# A nanobody against the strand and helix surface of CheW

The site on the chemotaxis protein CheW posed a problem of mixed chemistry. Its strands and helices presented leucine, isoleucine, valine and phenylalanine among glutamines, serines and carboxylates. A binder had to cover the nonpolar side chains while leaving their polar neighbours either in water or supplied with hydrogen bonds.

Target sequence: MSTAEQQGAKNGLQQTLANGNQPSAQDFADQQQYLTFLMQDEEYGIDILNVQEIRGWGNVSPIPNAPNYVSGVINLRGAIVPVIDLRMLFHLSDSNYDENTVVIVLKVSTEKVNRIMGIVVDAVSDVFSLLPADKQPPPSVNRNFSHDFIEGLTEVKGKMVILLDSERLLHLENNL

Starting nanobody: EVQLVESGGGLVQAGGSLRLSCVASGIESLSVVMAWYRQPPGNERDWVATIIYRLTNYADSVKGRFTVSRDNAKNTLYLQMNSLEPEDTATYYCWDNDTEIWGQGTLVTVSS

Predicted starting complex, target first:
Amino acid sequence: MSTAEQQGAKNGLQQTLANGNQPSAQDFADQQQYLTFLMQDEEYGIDILNVQEIRGWGNVSPIPNAPNYVSGVINLRGAIVPVIDLRMLFHLSDSNYDENTVVIVLKVSTEKVNRIMGIVVDAVSDVFSLLPADKQPPPSVNRNFSHDFIEGLTEVKGKMVILLDSERLLHLENNL
Amino acid sequence: EVQLVESGGGLVQAGGSLRLSCVASGIESLSVVMAWYRQPPGNERDWVATIIYRLTNYADSVKGRFTVSRDNAKNTLYLQMNSLEPEDTATYYCWDNDTEIWGQGTLVTVSS
């Protein structure tokens, strides 16, 4: 019985793909994939499907009189993309720029929302897969500004990973 | 127009190896996030491997046997498949996150 139901569901999904629907990694797997990065030796994660580009720090044009967490803008294939320093937004103490410092360009595109923004972090780290059941809810008593952007927590190889909501981060584009 | 064309599939005995290629055209560079999927006969399309920047991730069923890599100068994504098993029989597809385009697929058949 379950085999026949699985085959029927699979045929329906394949027909959907043939009709031009764009699948995501979630449509074909039980797990989300996250890119992790470091800020102040803590590990953060974002959904890889929202990552459009990763580049080394540089070529960021500052904006006079912008808030301190706004690094400026970059030119991404002719488009002007705002860049924020996520370390400064989260009120972390040290925002050095070295050979490991990267700009991660995030994009969220829906029928109602189309936002793109770069975030500056200390380094990229790893990629991992996460079952939804292994994602813990964010702490209820955290008053840190980062709390508004945390979608969950998980543990990978004994280390805490703070999972960020890319859509909430990209709402900051409204303030730029 | 952006196109992805897979190649390198074929018939191979269990324990053997194949290298699949996915050549991208109509773009200046590969997208930073690319993936391989496979569709076994009569089954749904399953995730195989992801490459983002220099980082890779694999389905548990292929870890240690498959390696994804890229050559940006040739706009080509590779999947090196070693220690092939009959359960690896499938049509293999590459996928580009930025354009959300699939390739046409290349058939891999692993015989006992």
């Amino acid at each position: 019985m379950s085999t026949a139901e699985q085959q029927g569901a699979k045929n329906g999904l394949q027909q959907t793909l043939a009709n031009g629907n764009q699948p995501s990694a979630q449509d074909f797997a039980d797990q989300q994939q996250y890119l992790t990065f470091l800020m102040q030796d803590e590990e953060y994660g974002i959904d890889i499907l929202n990552v459009q580009e990763i580049r080394g720090w540089g070529n960021v044009s500052p904006i006079p009189n912008a808030p301190n967490y706004v690094s400026g803008v970059i030119n991404l294939r002719g488009a002007i993309v705002p860049v924020i320093d996520l370390r400064m937004l989260f009120h972390l103490s040290d925002s050095n720029y070295d050979e490991n410092t990267v700009v991660i360009v995030l994009k969220v595109s829906t029928e109602k929302v189309n936002r793109i923004m770069g975030i500056v972090v200390d380094a990229v780290s790893d990629v991992f897969s996460l079952l939804p059941a292994d994602k813990q809810p964010p702490p209820s008593v955290n008053r840190n500004f980062s709390h508004d952007f945390i979608e969950g927590l998980t543990e990978v190889k004994g280390k805490m990973v703070i999972l960020l909501d890319s859509e909430r981060l990209l709402h900051l584009e409204n303030n730029l | 127009e952006v196109q992805l064309v897979e190649s390198g599939g074929g018939l191979v005995q269990a324990g053997g190896s194949l290298r699949l290629s996915c050549v991208a055209s109509g773009i200046e560079s590969l997208s930073v996030v690319m993936a391989w999927y496979r569709q076994p006969p009569g089954n749904e399309r399953d995730w195989v491997a992801t490459i983002i920047y220099r980082l890779t991730n694999y389905a548990d069923s292929v870890k240690g046997r498959f390696t994804v890599s890229r050559d940006n100068a040739k706009n080509t994504l590779y999947l090196q498949m070693n220690s092939l098993e009959p359960e690896d029989t499938a049509t293999y597809y590459c996928w580009d996150n930025d354009t959300e385009i699939w390739g046409q697929g290349t058939l891999v058949t692993v015989s006992s």

All structures and binding outcomes were computed predictions, not measurements. Numbering runs sequentially along each chain and follows no antibody scheme. Each variant was made from, and compared with, the best design so far, called the parent.

In the starting model, the binder's CDR2 lay against the target's aliphatic residues, CDR3 met target L49, and the framework reached target F28 and Q33.

## 1. T99N

With T99N in CDR3, computed binding went down sharply. T99 had no steady target contact, yet the asparagine variant could not be placed with confidence. The contacts did not explain the loss, although an effect on loop conformation was possible.

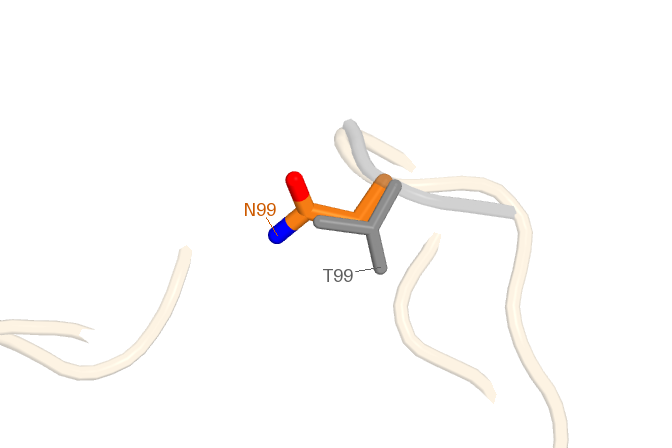
T99N laid onto the parent's pose, with the old side chain gray and the new one orange; target residues, blue in the close-ups, are too distant to appear here. Each close-up shows one of several predicted models, with close polar atoms joined by dashes; the description keeps to bonds found in a majority of the models.

## 2. Y53V

The CDR2 substitution Y53V gave a much poorer predicted binder. The tyrosine had rested against target I54 and V124, whereas valine yielded no reliable pose. Valine is nonpolar too, but probably lacked the reach and broad face with which the ring covered these side chains.

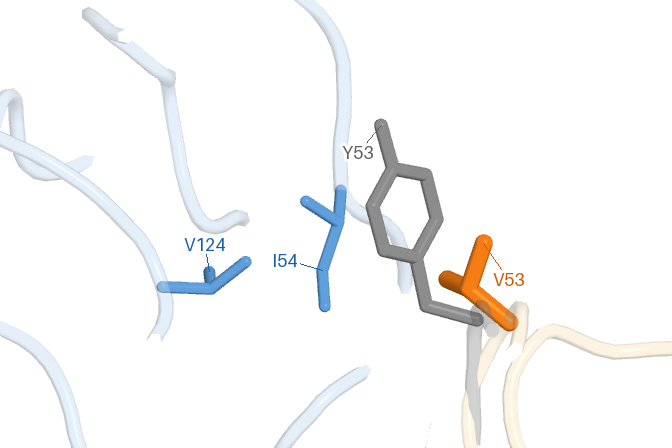
Y53V laid onto the parent's pose, beside target I54 and V124.

## 3. Y53L+E100N

Y53L+E100N came out far behind in the prediction. In the parent, Y53 met target I54 and V124, and E100 in CDR3 touched target Q22. The variant had no dependable bound arrangement. Because an aromatic ring and a negative charge were removed together, this result alone could not separate their effects.

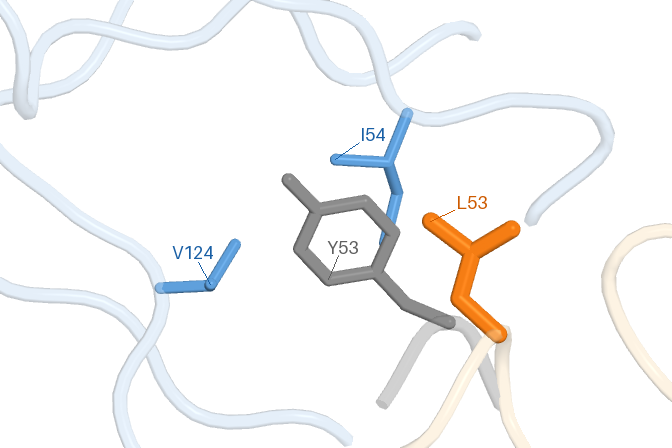
Y53L superimposed on the parent's pose, with target I54 and V124.

## 4. S31N+D98L

The modelled interface improved with S31N+D98L, and this variant became the parent. In CDR1, S31 had lacked a steady partner, while N31 brushed target Q52. In CDR3, D98 had only grazed target V51 and Q52, while L98 settled against Q52. The pose shifted, bringing framework W102 against target A25.

Leucine can cover a glutamine's methylene groups without the cost of dehydrating a carboxylate, which may have helped. Neither substitution was tested alone, however, so the gain belonged to the pair.

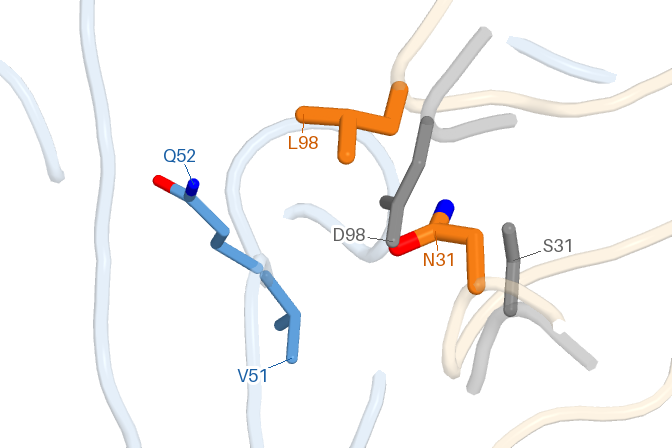
S31N+D98L near target V51 and Q52.

## 5. L55K+N97R

L55K+N97R sent computed binding steeply down. L55 in CDR2 had lain along target S125, D126 and V127, and N97 in CDR3 against target L49. No trustworthy pose remained. Both substitutions put long, positively charged side chains where the parent met aliphatic residues, and either could have been costly to bury.

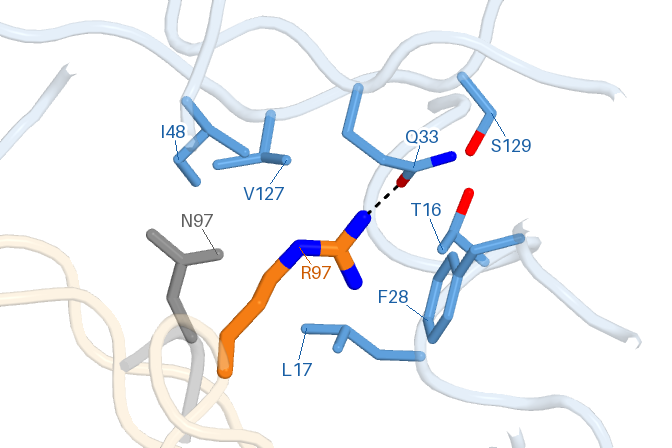
N97R, with target residues including F28, Q33, I48 and V127.

## 6. N57F+N97Q

The N57F+N97Q variant was a far poorer predicted binder. N57 in CDR2 had hydrogen-bonded to target Q33 and S129 while touching V127, and binder N97 had met target L49. The variant's placement was uncertain. Phenylalanine cannot reproduce an amide's hydrogen bonds, and glutamine holds its amide one carbon farther out, so either might have spoiled a close fit.

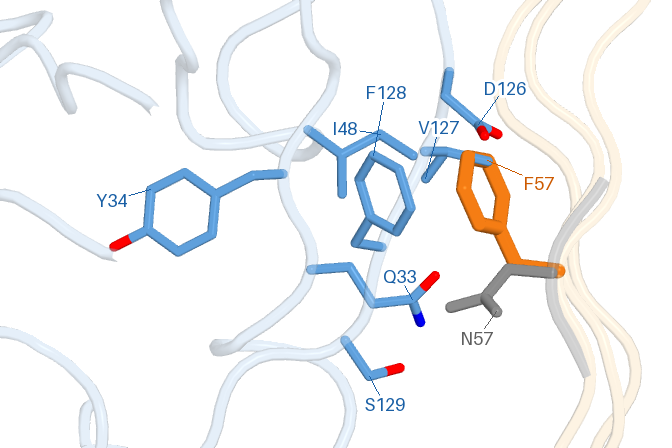
N57F laid onto the parent's pose, among target residues including Q33, V127 and S129.

## 7. V32I+L98N

With V32I+L98N, the modelled interface deteriorated severely. V32 in CDR1 had contacted target E53, and binder L98 target Q52. No convincing complex emerged from which to read new contacts. Added bulk at position 32, lost nonpolar surface at 98, or both could have been responsible.

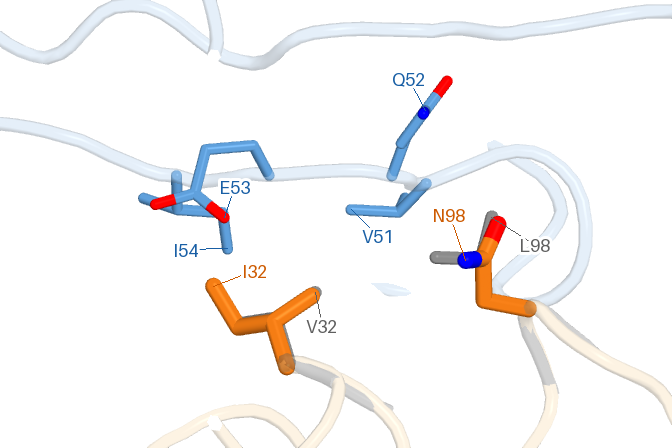
V32I+L98N on the parent's pose, beside target V51, Q52, E53 and I54.

## 8. I52L

I52L in CDR2 came out ahead in the prediction and was carried forward with S31N+D98L. Isoleucine had sat among target L35, I48, V51, I54 and V127, and leucine kept all of these except V127. As the pose shifted, framework R45 reached target F28, binder L55 reached target V124, and binder W102 hydrogen-bonded to the backbone of target P23. Binder V32 drew away from target E53.

The two isomers differ in where they branch. Moving the branch away from the backbone plausibly let the nanobody sit differently on the aliphatic cluster and make contacts elsewhere.

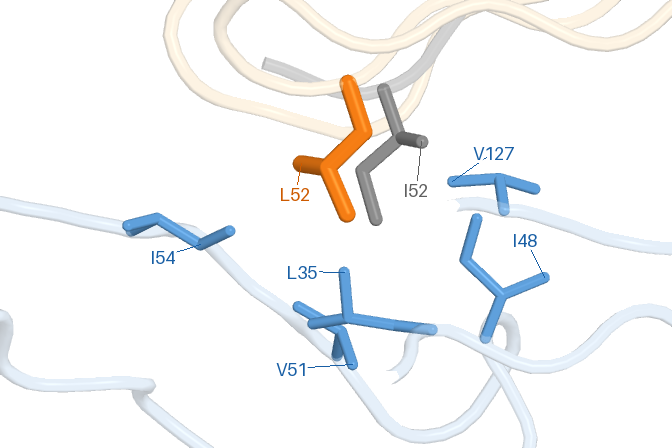
I52L amid target L35, I48, V51, I54 and V127.

## 9. V32I+E100N

Computed binding fell a long way with V32I+E100N. Binder V32 had only skimmed target Q52 and E53, whereas I32 pressed against both and against I54. Binder E100 by now had no steady partner, while N100 hydrogen-bonded to the backbone of target P23.

Elsewhere, binder L52 exchanged target I54 for V127, and binder W102 gained packing against target P23. Binder V33 and L55 lost target I48 and V124, respectively. The new contacts apparently did not repay the disturbed nonpolar packing.

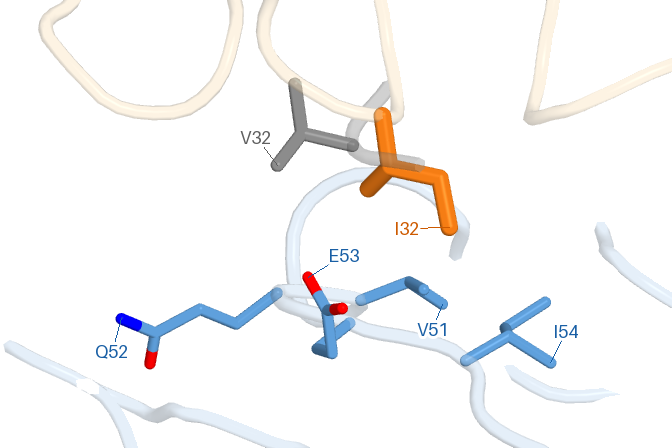
V32I beside target V51, Q52, E53 and I54.

## 10. E100N

E100N alone left computed binding about level, and the parent was retained. Neither side chain held a steady target contact. The pose shifted, with binder Y37 and W95 losing target A25 and binder R45 losing target F28, but at no evident net cost. This tolerance pointed to the accompanying substitutions as the likelier liabilities in variants 3 and 9.

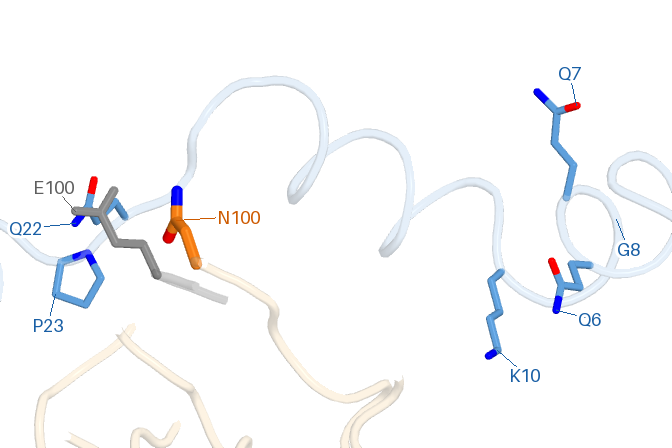
E100N, with target residues including K10, Q22 and P23.

## 11. V32I

On its own, V32I made a much poorer predicted binder. Valine's light touch on target Q52 and E53 gave way to an unresolved pose. Every variant containing I32 had now fared badly. Since isoleucine had found contacts in variant 9, the extra carbon perhaps disturbed the seating of neighbouring residues more than it blocked binding outright.

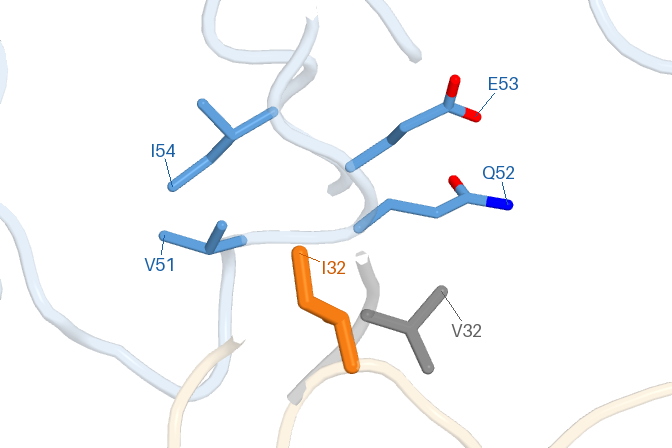
V32I with target V51 through I54.

## 12. T50S+L98V

The modelled interface deteriorated greatly with T50S+L98V. T50 in CDR2 had hydrogen-bonded to target Q33, but serine only grazed Q33 and F28. Binder L98 had reached target Q52 and R77, but valine scarcely met Q52. In the shifted pose, binder Y37 and W95 left target A25, and binder R45 left target F28.

Those last losses had been tolerated in variant 10, which suggested that the damage came from trimming one or both of the substituted side chains.

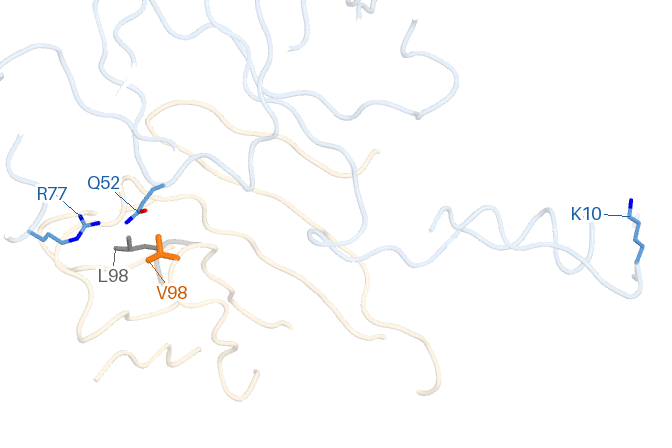
L98V with target K10, Q52 and R77.

## 13. L55N+W95F

L55N+W95F finished far behind the parent in the prediction. Binder L55 had covered target V124 through V127, and W95 in CDR3 had spanned target A25 and L49. The nanobody adopted a different pose, in which its N55 hydrogen-bonded to target Q33 and touched I48, while its F95 had no steady partner. Reducing nonpolar surface at two separate places probably undermined the original arrangement.

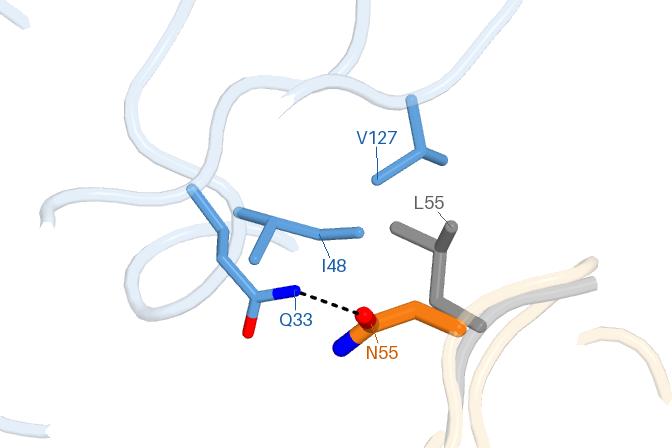
L55N with the parent laid onto the new pose, near target Q33, I48 and V127.

## 14. L55I

Computed binding went down heavily with L55I. Leucine had contacted target V124, S125, D126 and V127, and isoleucine retained all but S125. So small a change in contacts only partly explained so large a loss. Branching next to the backbone may have kept the side chain from lying closely along the target strand.

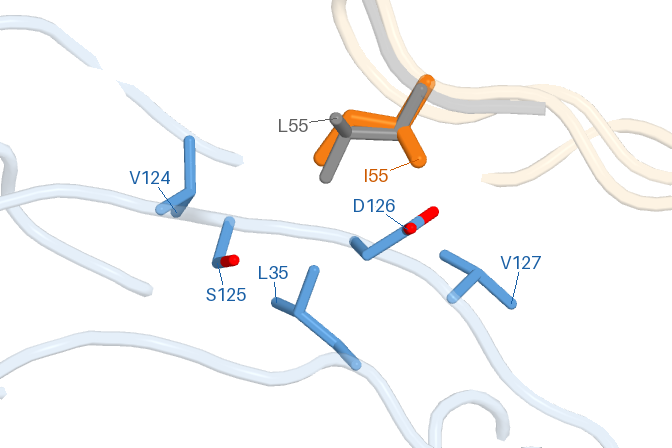
L55I beside target L35 and V124 through V127.

## 15. N57W+E100L

The prediction put N57W+E100L far behind. Binder N57 had hydrogen-bonded to target Q33 and S129 and rested against V127 and F128, while binder E100 had no steady contact. The variant could not be reliably positioned. As in variant 6, replacing the small amide with an aromatic ring was a likely cause, although neither variant isolated it.

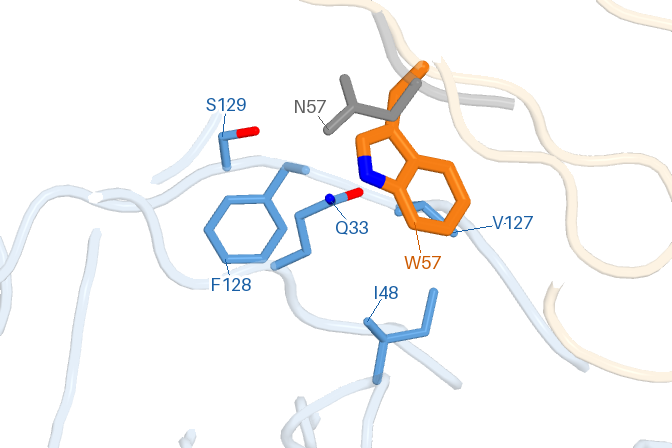
N57W laid onto the parent's pose, with target Q33, I48, V127, F128 and S129.

## 16. L52Y

L52Y produced a far poorer predicted binder. Leucine had nestled among target L35, I48, V51 and I54, and tyrosine gave no credible pose. A cluster that accommodated both leucine and isoleucine presumably had little room for a rigid ring, or no partner for its hydroxyl.

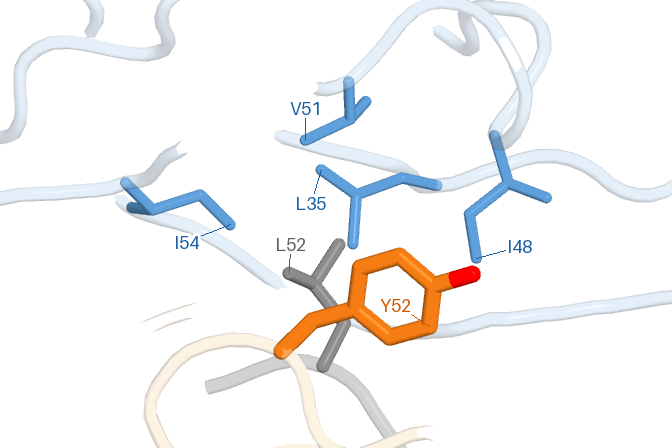
L52Y with target L35, I48, V51 and I54.

## 17. Y53L

With Y53L, the modelled interface deteriorated sharply. The tyrosine had covered target I54 and V124, and without it the binding geometry was uncertain. Leucine, like valine, was a poor replacement, suggesting that this position depended on tyrosine's length or flat ring beyond simple hydrophobicity.

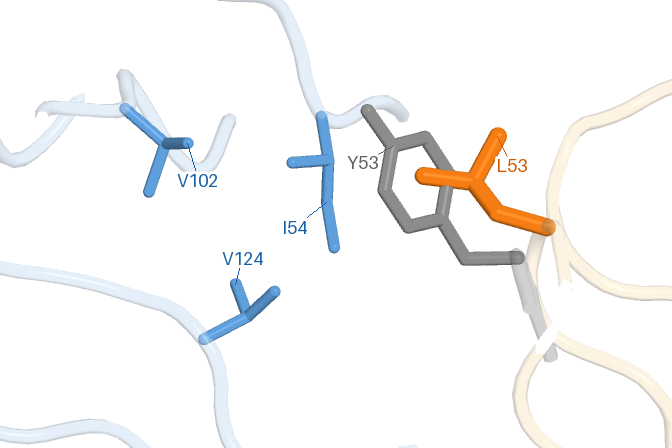
Y53L with target I54, V102 and V124.

## What the site favored

The best design was variant 8, carrying S31N+I52L+D98L. It was a far better predicted binder than the starting nanobody, and its interface was modelled with confidence.

Final sequence: EVQLVESGGGLVQAGGSLRLSCVASGIESLNVVMAWYRQPPGNERDWVATILYRLTNYADSVKGRFTVSRDNAKNTLYLQMNSLEPEDTATYYCWDNLTEIWGQGTLVTVSS

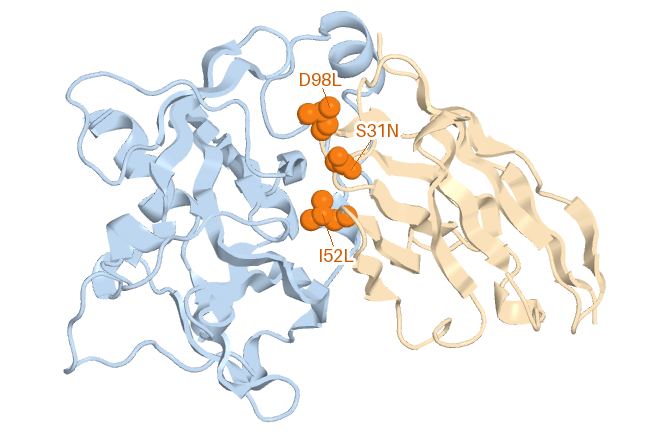
The final complex, with CheW pale blue, the nanobody pale orange and the side chains of S31N+I52L+D98L as orange spheres.

The predictions favored a precisely shaped CDR2. Leucine at binder position 52 suited the cluster of target L35, I48, V51 and I54, tyrosine at 53 covered target I54 and V124, and leucine at 55 followed target V124 through V127. Beside them, the binder's small polar T50 and N57 hydrogen-bonded to target Q33, with N57 also reaching target S129.

Around this centre, binder W95 and N97 held target L49, and framework Y37, R45 and W102 gathered around target F28. Binder N31 and L98 were favored as a pair, the first making a backbone-to-backbone hydrogen bond with target I54 and the second lying against target Q52 and R77. Binder position 100 accepted either glutamate or asparagine.

The predictions disfavored isoleucine at binder positions 32 and 55, tyrosine at 52, valine or leucine at 53, and asparagine at 99. Paired substitutions also cautioned, less directly, against aromatic rings at 57, lysine or asparagine at 55, longer side chains at 97, and smaller ones at 50, 95 and 98. Above all, the models favored nonpolar side chains of the appropriate length and branching, with the neighbouring hydrogen bonds kept intact.